Substitutions in a nanobody designed against a Haloprofundus nucleoside deaminase

The starting design was a 122-residue nanobody (VHH), modelled with all three of its CDR loops against a largely acidic face of a nucleoside deaminase from Haloprofundus. All structures and binding effects described here were computed and would need confirmation by experiment. Residues are numbered sequentially along each chain, not by an antibody scheme.

Target sequence: MSSPNFDDFDHESHIREAFALAREAAGRGDRPFGSVLVRDDDIVEADSNRVVTENDIRRHPELHLAYRACREYDSAERAEMVMYTSTEPCPMCAGGMTSAGFGRVVYSVGGDEISEFTGSGPSVRSAEILDGTTSVVGPVLNDEGREIHREFDW

Starting nanobody sequence: QVQLQESGGGSVQPGGSLTLSCAASGYTAIGFRMGWFRQAPGKENEGVAAIRVVVEKTTYADSVKGRFTISRDNAKDTVYLRMNSLKPEDTAIYYCASLSYDSSTGRLKYYWGQGTQVTVSS

Co-folded model of the target and the binder:
Amino acid sequence: MSSPNFDDFDHESHIREAFALAREAAGRGDRPFGSVLVRDDDIVEADSNRVVTENDIRRHPELHLAYRACREYDSAERAEMVMYTSTEPCPMCAGGMTSAGFGRVVYSVGGDEISEFTGSGPSVRSAEILDGTTSVVGPVLNDEGREIHREFDW
Amino acid sequence: QVQLQESGGGSVQPGGSLTLSCAASGYTAIGFRMGWFRQAPGKENEGVAAIRVVVEKTTYADSVKGRFTISRDNAKDTVYLRMNSLKPEDTAIYYCASLSYDSSTGRLKYYWGQGTQVTVSS
Repeated sequence: MSSPNFDDFDHESHIREAFALAREAAGRGDRPFGSVLVRDDDIVEADSNRVVTENDIRRHPELHLAYRACREYDSAERAEMVMYTSTEPCPMCAGGMTSAGFGRVVYSVGGDEISEFTGSGPSVRSAEILDGTTSVVGPVLNDEGREIHREFDW
Repeated sequence: QVQLQESGGGSVQPGGSLTLSCAASGYTAIGFRMGWFRQAPGKENEGVAAIRVVVEKTTYADSVKGRFTISRDNAKDTVYLRMNSLKPEDTAIYYCASLSYDSSTGRLKYYWGQGTQVTVSS
């Protein structure tokens, strides 16, 4: 059984798709975070942050996509997926993603950068939590990703 | 619910041109991929042309490259397929499809139109 060649996926296109979702969340009154799941270089799932408008701390897009993927795809299918996300998964989301077993996550804005915008940031990076489960790659299109946070009224 | 409506089909002579359009309605959504599929009698569905909406990248089946052009009008949520140099083998029902994220449902789904007939014959 051959592993998918994730390096051949169009990473920048998928990160920009995550940006579109982040902006949609902001326009709705939620925080500007968006994520997609990609298999065979095609989007198969998408979500945006809904924490404020749904009053639900679990509604980070990364965690919600991990939850849905576990219900709707088997472990072999999930291992063939890459999550593209506008901001590096926080510790809550990374913890949930260990159950999903995605092959890779690609982020634009790192957890070490988010405190510039929000005033606080995570004490643990996603790569530490996901070690041995999901490879973590980033940043990709960092300047574009950071612009979403600059536009947002934090 | 997302609704896709194709129009512009019809009959033309070989070498002729037609433009198909596909209007999307019934949601506030992010379209991620929109495109055209076709099914000729007795054949399986074939992808014809698609556009990755966010990045405006287009792809085409080899059989239509150089003859067909896909484009999009953001203001009207409409996708077009300009078909030039039509051949009898282009005869098919053409279906519009959209992979869209609907903000109201929080779901990414494929939506399909009803199809429009294109017939190329002398």

In CDR1, Ile30 and Phe32 rested on a target helix around Ala20 and Leu21, while Arg33 paired with the target's Asp42. CDR2 set Val54 and Val55 against the same helix and formed salt bridges from Arg52 and Lys57 to the target's Asp41 and Asp10, respectively. CDR3 covered the target strand from Ile43 to Ser48 with Tyr101 and Leu108, and made polar contacts through Ser103, Gly106 and Arg107. Each mutant was made from, and compared with, the best design at that point, termed the parent.

Next to the parent, the R52S mutant was predicted to bind far worse. Arg52 had formed a salt bridge with the target's Asp41 and a hydrogen bond to its backbone. Serine is probably too short to reach that loop, and the mutant could not be placed reliably on the target.

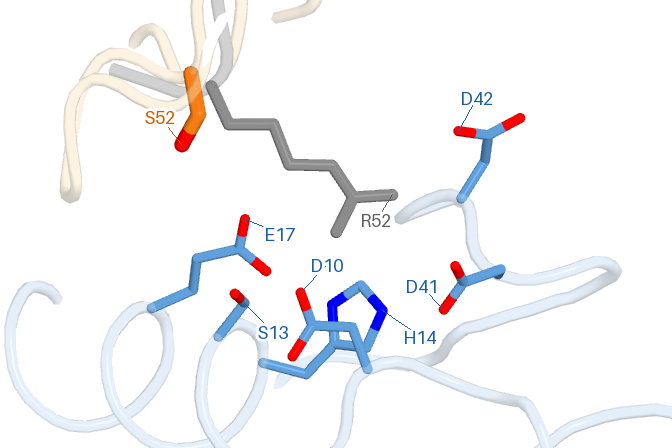
R52S laid onto the parent's pose near Glu17, Asp41 and Asp42, with the old side chain gray, the new one orange and target residues blue. In every panel, a dashed line is a polar contact in that particular model; the description keeps to bonds found in a majority of the models.

When the binder was modified by L108V, its predicted affinity rose. Leu108 had lain along the target strand from Ile43 to Ala46, and valine kept these contacts except the one with Val44. A compact, branched side chain may fit the strand more comfortably, although the contacts alone did not explain the gain. This mutant became the parent.

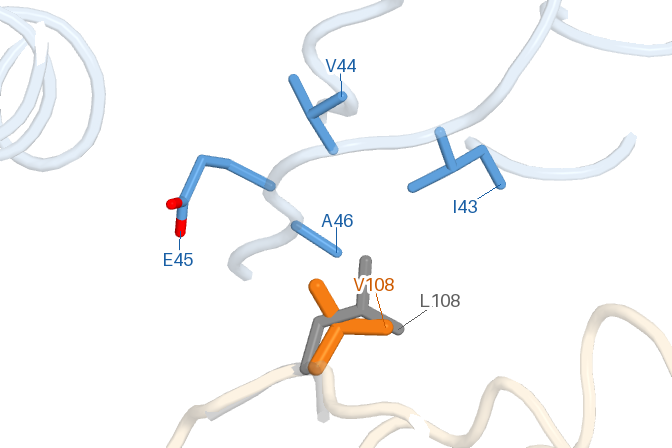
L108V beside the target's Ile43, Val44, Glu45 and Ala46.

Computed affinity following F32N decreased sharply. Phe32 had bridged helix and strand, touching the target's Glu17, Leu21, Ile43 and Ala46. No dependable binding arrangement emerged with asparagine, which is smaller and polar and would be expected to cover this mostly nonpolar patch poorly.

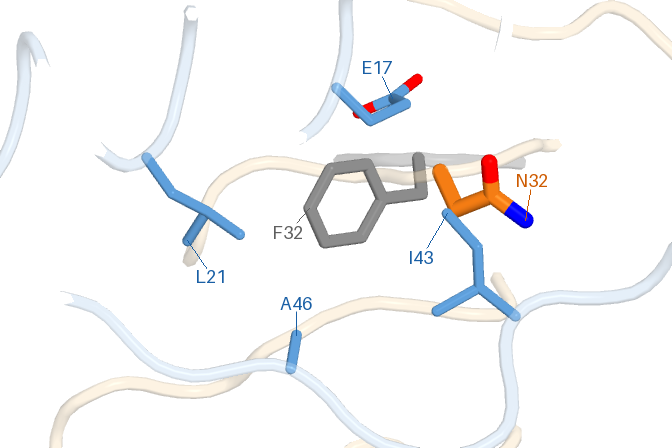
F32N with the target's Glu17, Leu21, Ile43 and Ala46.

Taken together, R33N/Y101R appeared to disfavor predicted binding strongly. Arg33 had paired with the target's Asp42, while Tyr101 had contacted Leu21 and Ala46 and hydrogen-bonded to Ser48 and Arg50. The mutant's position on the target was uncertain. Either the lost salt bridge or a new positive charge near Arg50 could have been responsible.

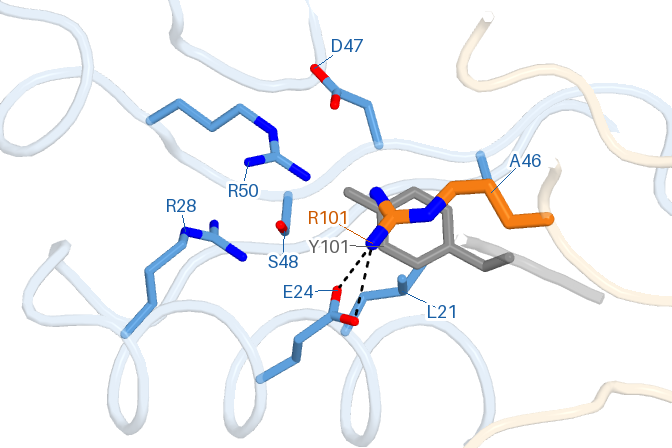
Y101R near the target's Leu21, Ala46, Ser48 and Arg50.

The I30F/S103A mutant's modelled binding fell short of the parent's. Phenylalanine retained Ile30's contacts with the target's Ala20 and Leu21. Alanine kept the backbone hydrogen bond to Arg50 but, lacking a hydroxyl, gave up Ser103's bond to Glu24. The binder's Arg52 also lost its bond to the Asp41 backbone. Neither substitution could be singled out as the cause.

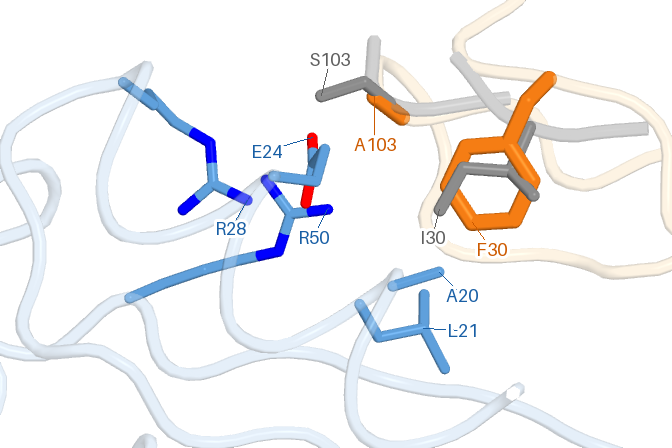
I30F/S103A with the target's Ala20, Leu21, Glu24 and Arg50.

Compared with the parent, the I30Q mutant was expected to bind much more weakly. Ile30 had sat against the target's Ala20 and Leu21, and with glutamine no reliable complex was obtained. A flexible, polar amide is probably a poor partner for these hydrocarbon side chains.

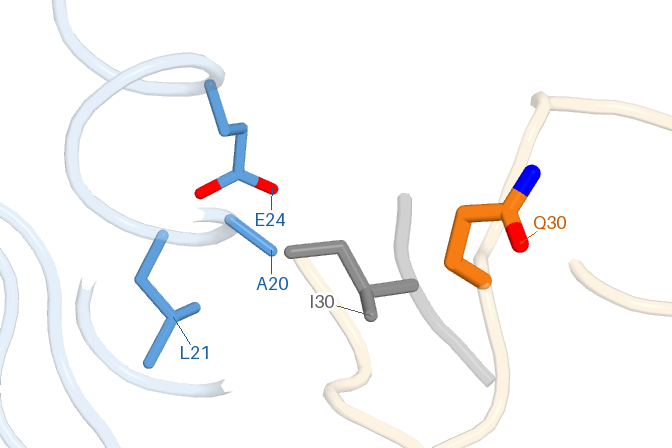
I30Q facing the target's Ala20, Leu21 and Glu24.

With R52Y, predicted affinity held roughly steady. Tyrosine gave up both of Arg52's interactions with the target's Asp41 and only grazed Glu17, but the binder's Arg33 gained a salt bridge to Glu17. Positive charge at position 52 thus seemed dispensable here, perhaps because a large side chain still filled the space and the new pairing compensated. The parent was retained.

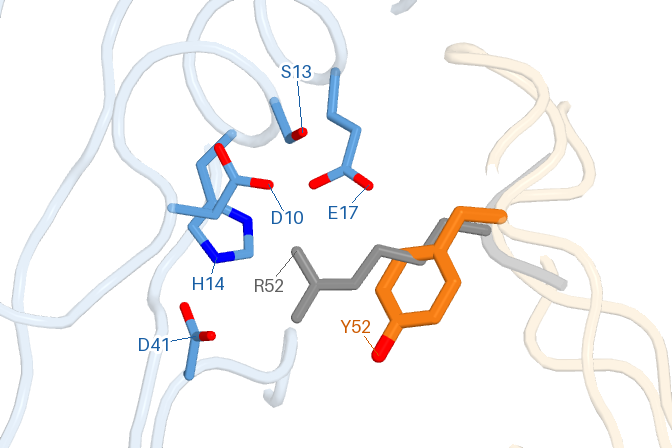
R52Y among the target's Asp10, His14, Glu17 and Asp41.

Predicted affinity following V55S was essentially maintained. Val55 had leaned on the target's Ser13 and Arg16, whereas serine only brushed Asp10 and Ser13. The binder's Arg52 gained closer contact with Asp41 and a salt bridge to Asp42, while Phe32 lost contact with Leu21. These changes may have offset one another, and the polar surroundings plausibly suited serine. The substitution was not kept.

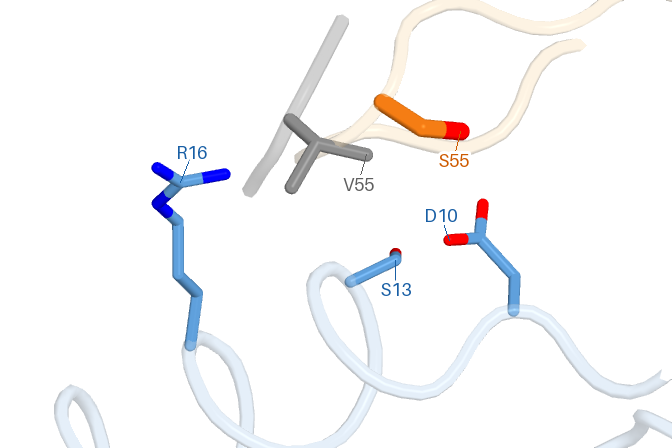
V55S near the target's Asp10, Ser13 and Arg16.

In combination, K57Y/S103A appeared highly unfavorable for computed binding. Lys57 had formed a salt bridge with the target's Asp10 and a hydrogen bond with Ser13, but tyrosine made no lasting contact. Ala103 again kept only the backbone bond to Arg50. The drop exceeded that of I30F/S103A, which hinted at a role for the lysine, although K57Y was not tested alone.

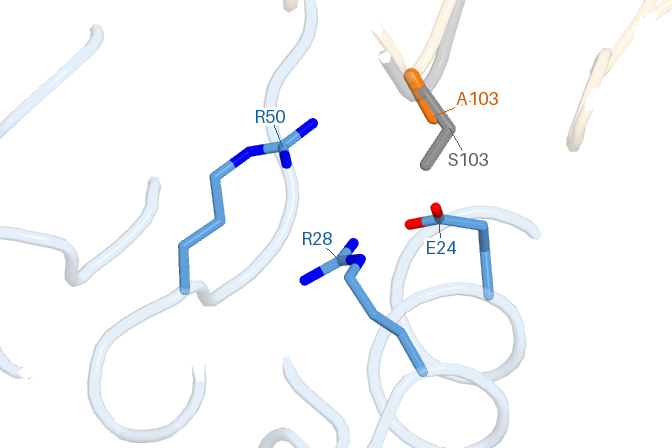
The S103A substitution with the target's Glu24, Arg28 and Arg50.

The R52N mutant's predicted binding lagged far behind the parent's. The salt bridge and backbone hydrogen bond to the target's Asp41 gave way to a complex with no well-defined arrangement. Since tyrosine had been tolerated and serine had not, size or reach seemed to matter more than charge at position 52.

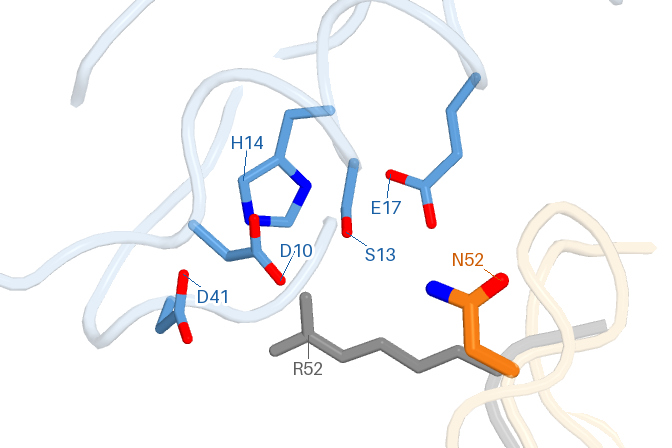
R52N laid onto the parent's pose near the target's Asp10, Glu17 and Asp41.

Next to the parent, the R33A/G106M mutant was modelled as a far weaker binder. Arg33 had supplied the salt bridge to the target's Asp42, and Gly106 a backbone hydrogen bond to Arg68. The mutant could not be positioned with confidence. Alanine cannot form the ion pair and methionine may have crowded the loop, but their effects were not separated.

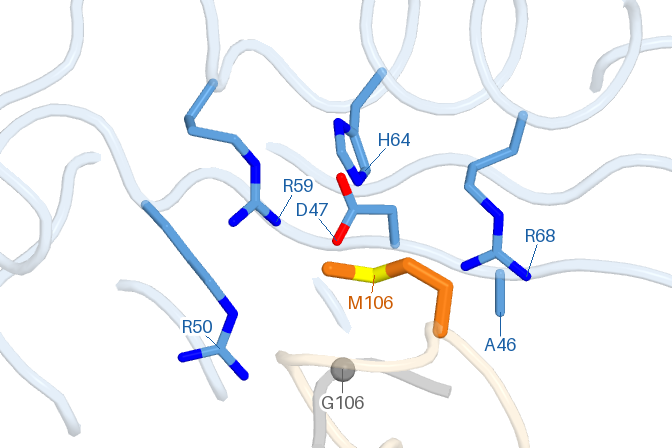
G106M near the target's Asp47, Arg50, Arg59 and Arg68.

When Y101E was introduced, predicted affinity fell steeply. Tyr101 had combined ring contacts to the target's Leu21 and Ala46 with hydrogen bonds to Ser48 and Arg50. Glutamate yielded no trustworthy complex, possibly because it replaced the ring with a negative charge near the target's Glu24 and Asp47.

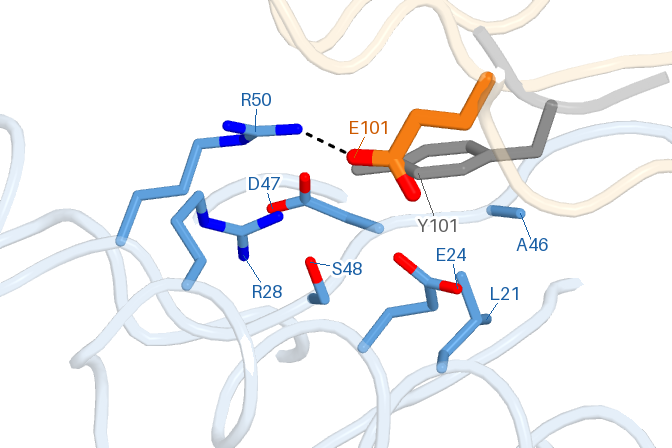
Y101E with the target's Leu21, Glu24, Ala46, Asp47 and Arg50.

Computed affinity following Y101I decreased greatly. Isoleucine kept only the contact with the target's Ala46. Elsewhere in the binder, Ile30 lost Leu21 and Ser103 lost its bond to Glu24, although Arg52 gained a hydrogen bond to His14. Hydrophobicity alone therefore seemed insufficient at position 101, where tyrosine offered both a broad ring and a hydroxyl.

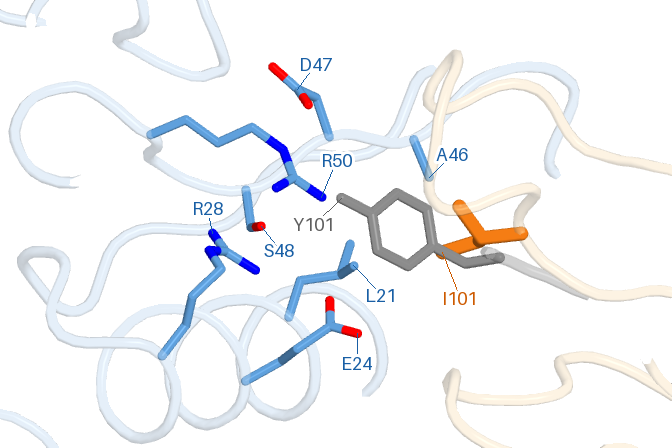
Y101I with the target's Leu21, Ala46, Ser48 and Arg50.

Taken on its own, R107P appeared to weaken predicted binding severely. Arg107 had formed salt bridges with the target's Glu45 and Glu72 while lying against Arg68, despite their like charges. Proline cannot make those bridges and restricts the backbone, either of which might explain why no convincing binding geometry was found.

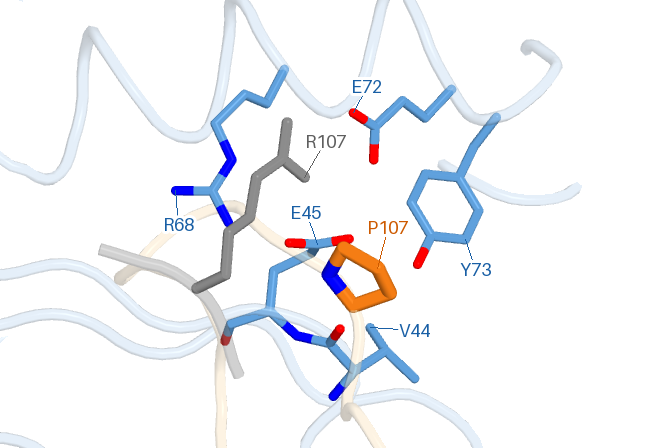
R107P laid onto the parent's pose near the target's Glu45, Arg68 and Glu72.

The I30L/R52Y mutant's expected binding was far below the parent's. Ile30 had contacted the target's Ala20 and Leu21, and Arg52 had held Asp41, but the mutant's placement was unresolved. Because R52Y alone had been roughly neutral, the loss pointed to leucine's different branching or to an incompatibility between the two substitutions.

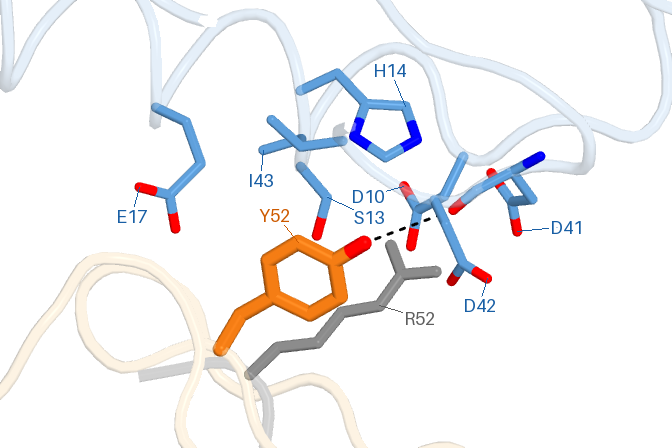
The R52Y substitution near the target's Glu17, Asp41, Asp42 and Ile43.

Compared with the parent, the S103K mutant was predicted to bind about equally well. Lysine rested against the target's Glu24 instead of hydrogen-bonding to it, and the backbone bond to Arg50 persisted. The binder's Arg33 also gained a salt bridge to Glu17. The serine hydroxyl thus seemed replaceable, but the parent was unchanged.

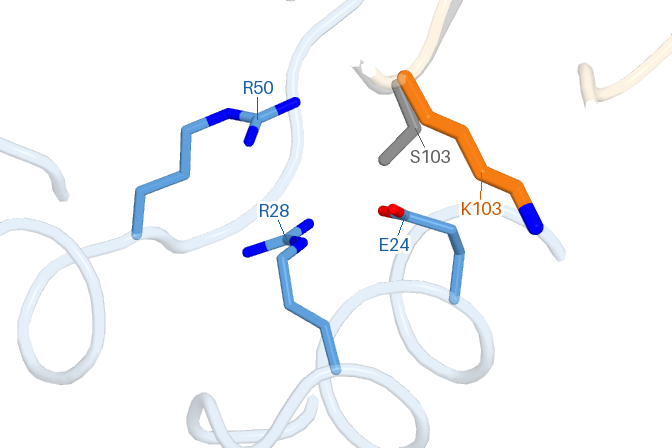
S103K beside the target's Glu24, Arg28 and Arg50.

With A29S/G106S, predicted affinity rose. Ala29 had made no persistent contact, and Ser29 only lightly touched the target's Glu24. Ser106 preserved glycine's backbone bond to Arg68 and added a hydrogen bond to Arg50, as a small hydroxyl can beside an arginine. That bond may have contributed, although neither substitution was tested alone. Both were carried forward.

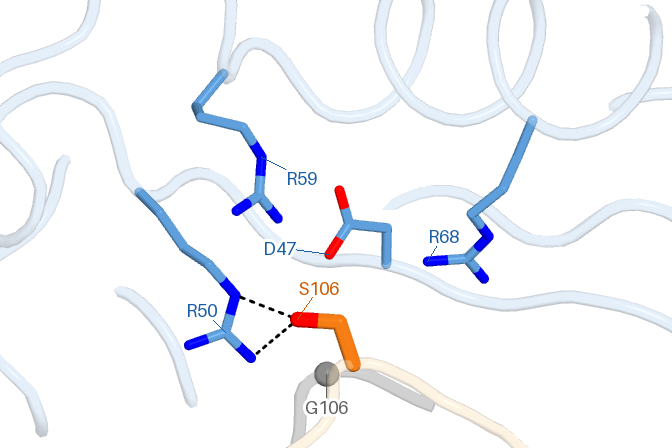
G106S with the target's Asp47, Arg50, Arg59 and Arg68.

Modelled affinity following G31I increased. Neither glycine nor isoleucine made sustained contact with the target, so the effect was presumably indirect, perhaps through stiffening of CDR1. The binder's Arg33 and Arg52 gained salt bridges to Glu17 and Asp10, respectively, and Ser103 gained a hydrogen bond to Arg28, while Phe32 lost contact with Ala46. The substitution was kept.

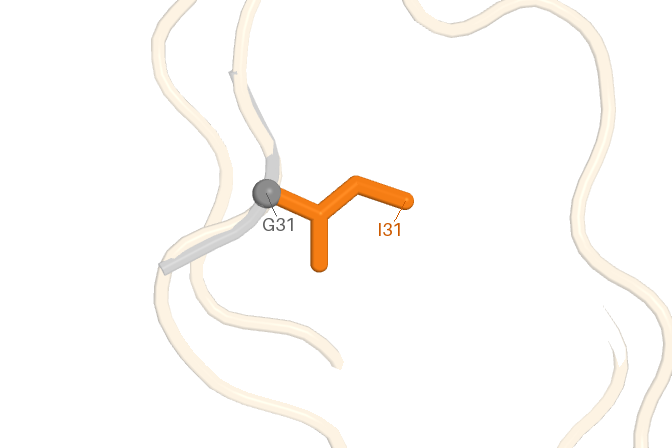
G31I, with no target residue close enough to be drawn.

The best design overall carried A29S/G31I/G106S/L108V. It was predicted to bind far better than the starting nanobody, with a confidently modelled interface that also included hydrogen bonds from Ser106 to the target's Arg59 and from Tyr110 to its Asp42.

Final nanobody sequence: QVQLQESGGGSVQPGGSLTLSCAASGYTSIIFRMGWFRQAPGKENEGVAAIRVVVEKTTYADSVKGRFTISRDNAKDTVYLRMNSLKPEDTAIYYCASLSYDSSTSRVKYYWGQGTQVTVSS

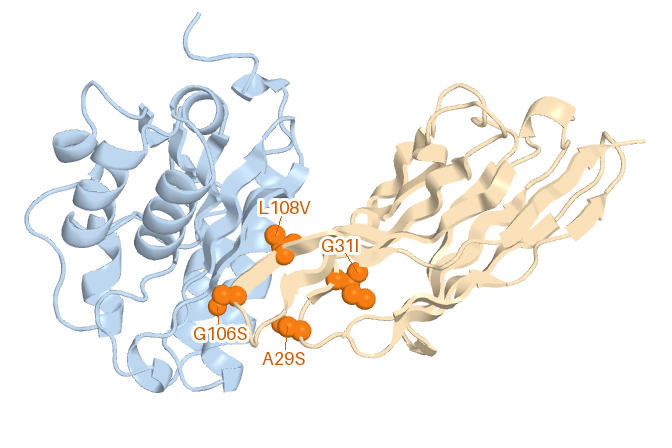
The final complex, with the target pale blue, the binder pale orange and the side chains that differ from the start as orange spheres.

For this target, the predictions favored a nonpolar core bordered by charged and hydrogen-bonding groups. The binder's Ile30, Phe32 and Tyr101 covered the patch around the target's Leu21, with tyrosine also bonding to Arg50, and a compact valine at 108 suited the adjacent strand. Arg33, Lys57 and Arg107 met the target's acidic residues, although the first two were changed only in double mutants. Position 52 favored a large side chain, arginine or tyrosine. Isoleucine at 31 helped without touching the target, and serines at 29 and 106 helped as a pair, while position 55 tolerated serine and position 103 lysine. The predictions argued against polar amides at 30 or 32, short side chains at 52, replacing Tyr101 with a charged or aliphatic residue, and proline at 107.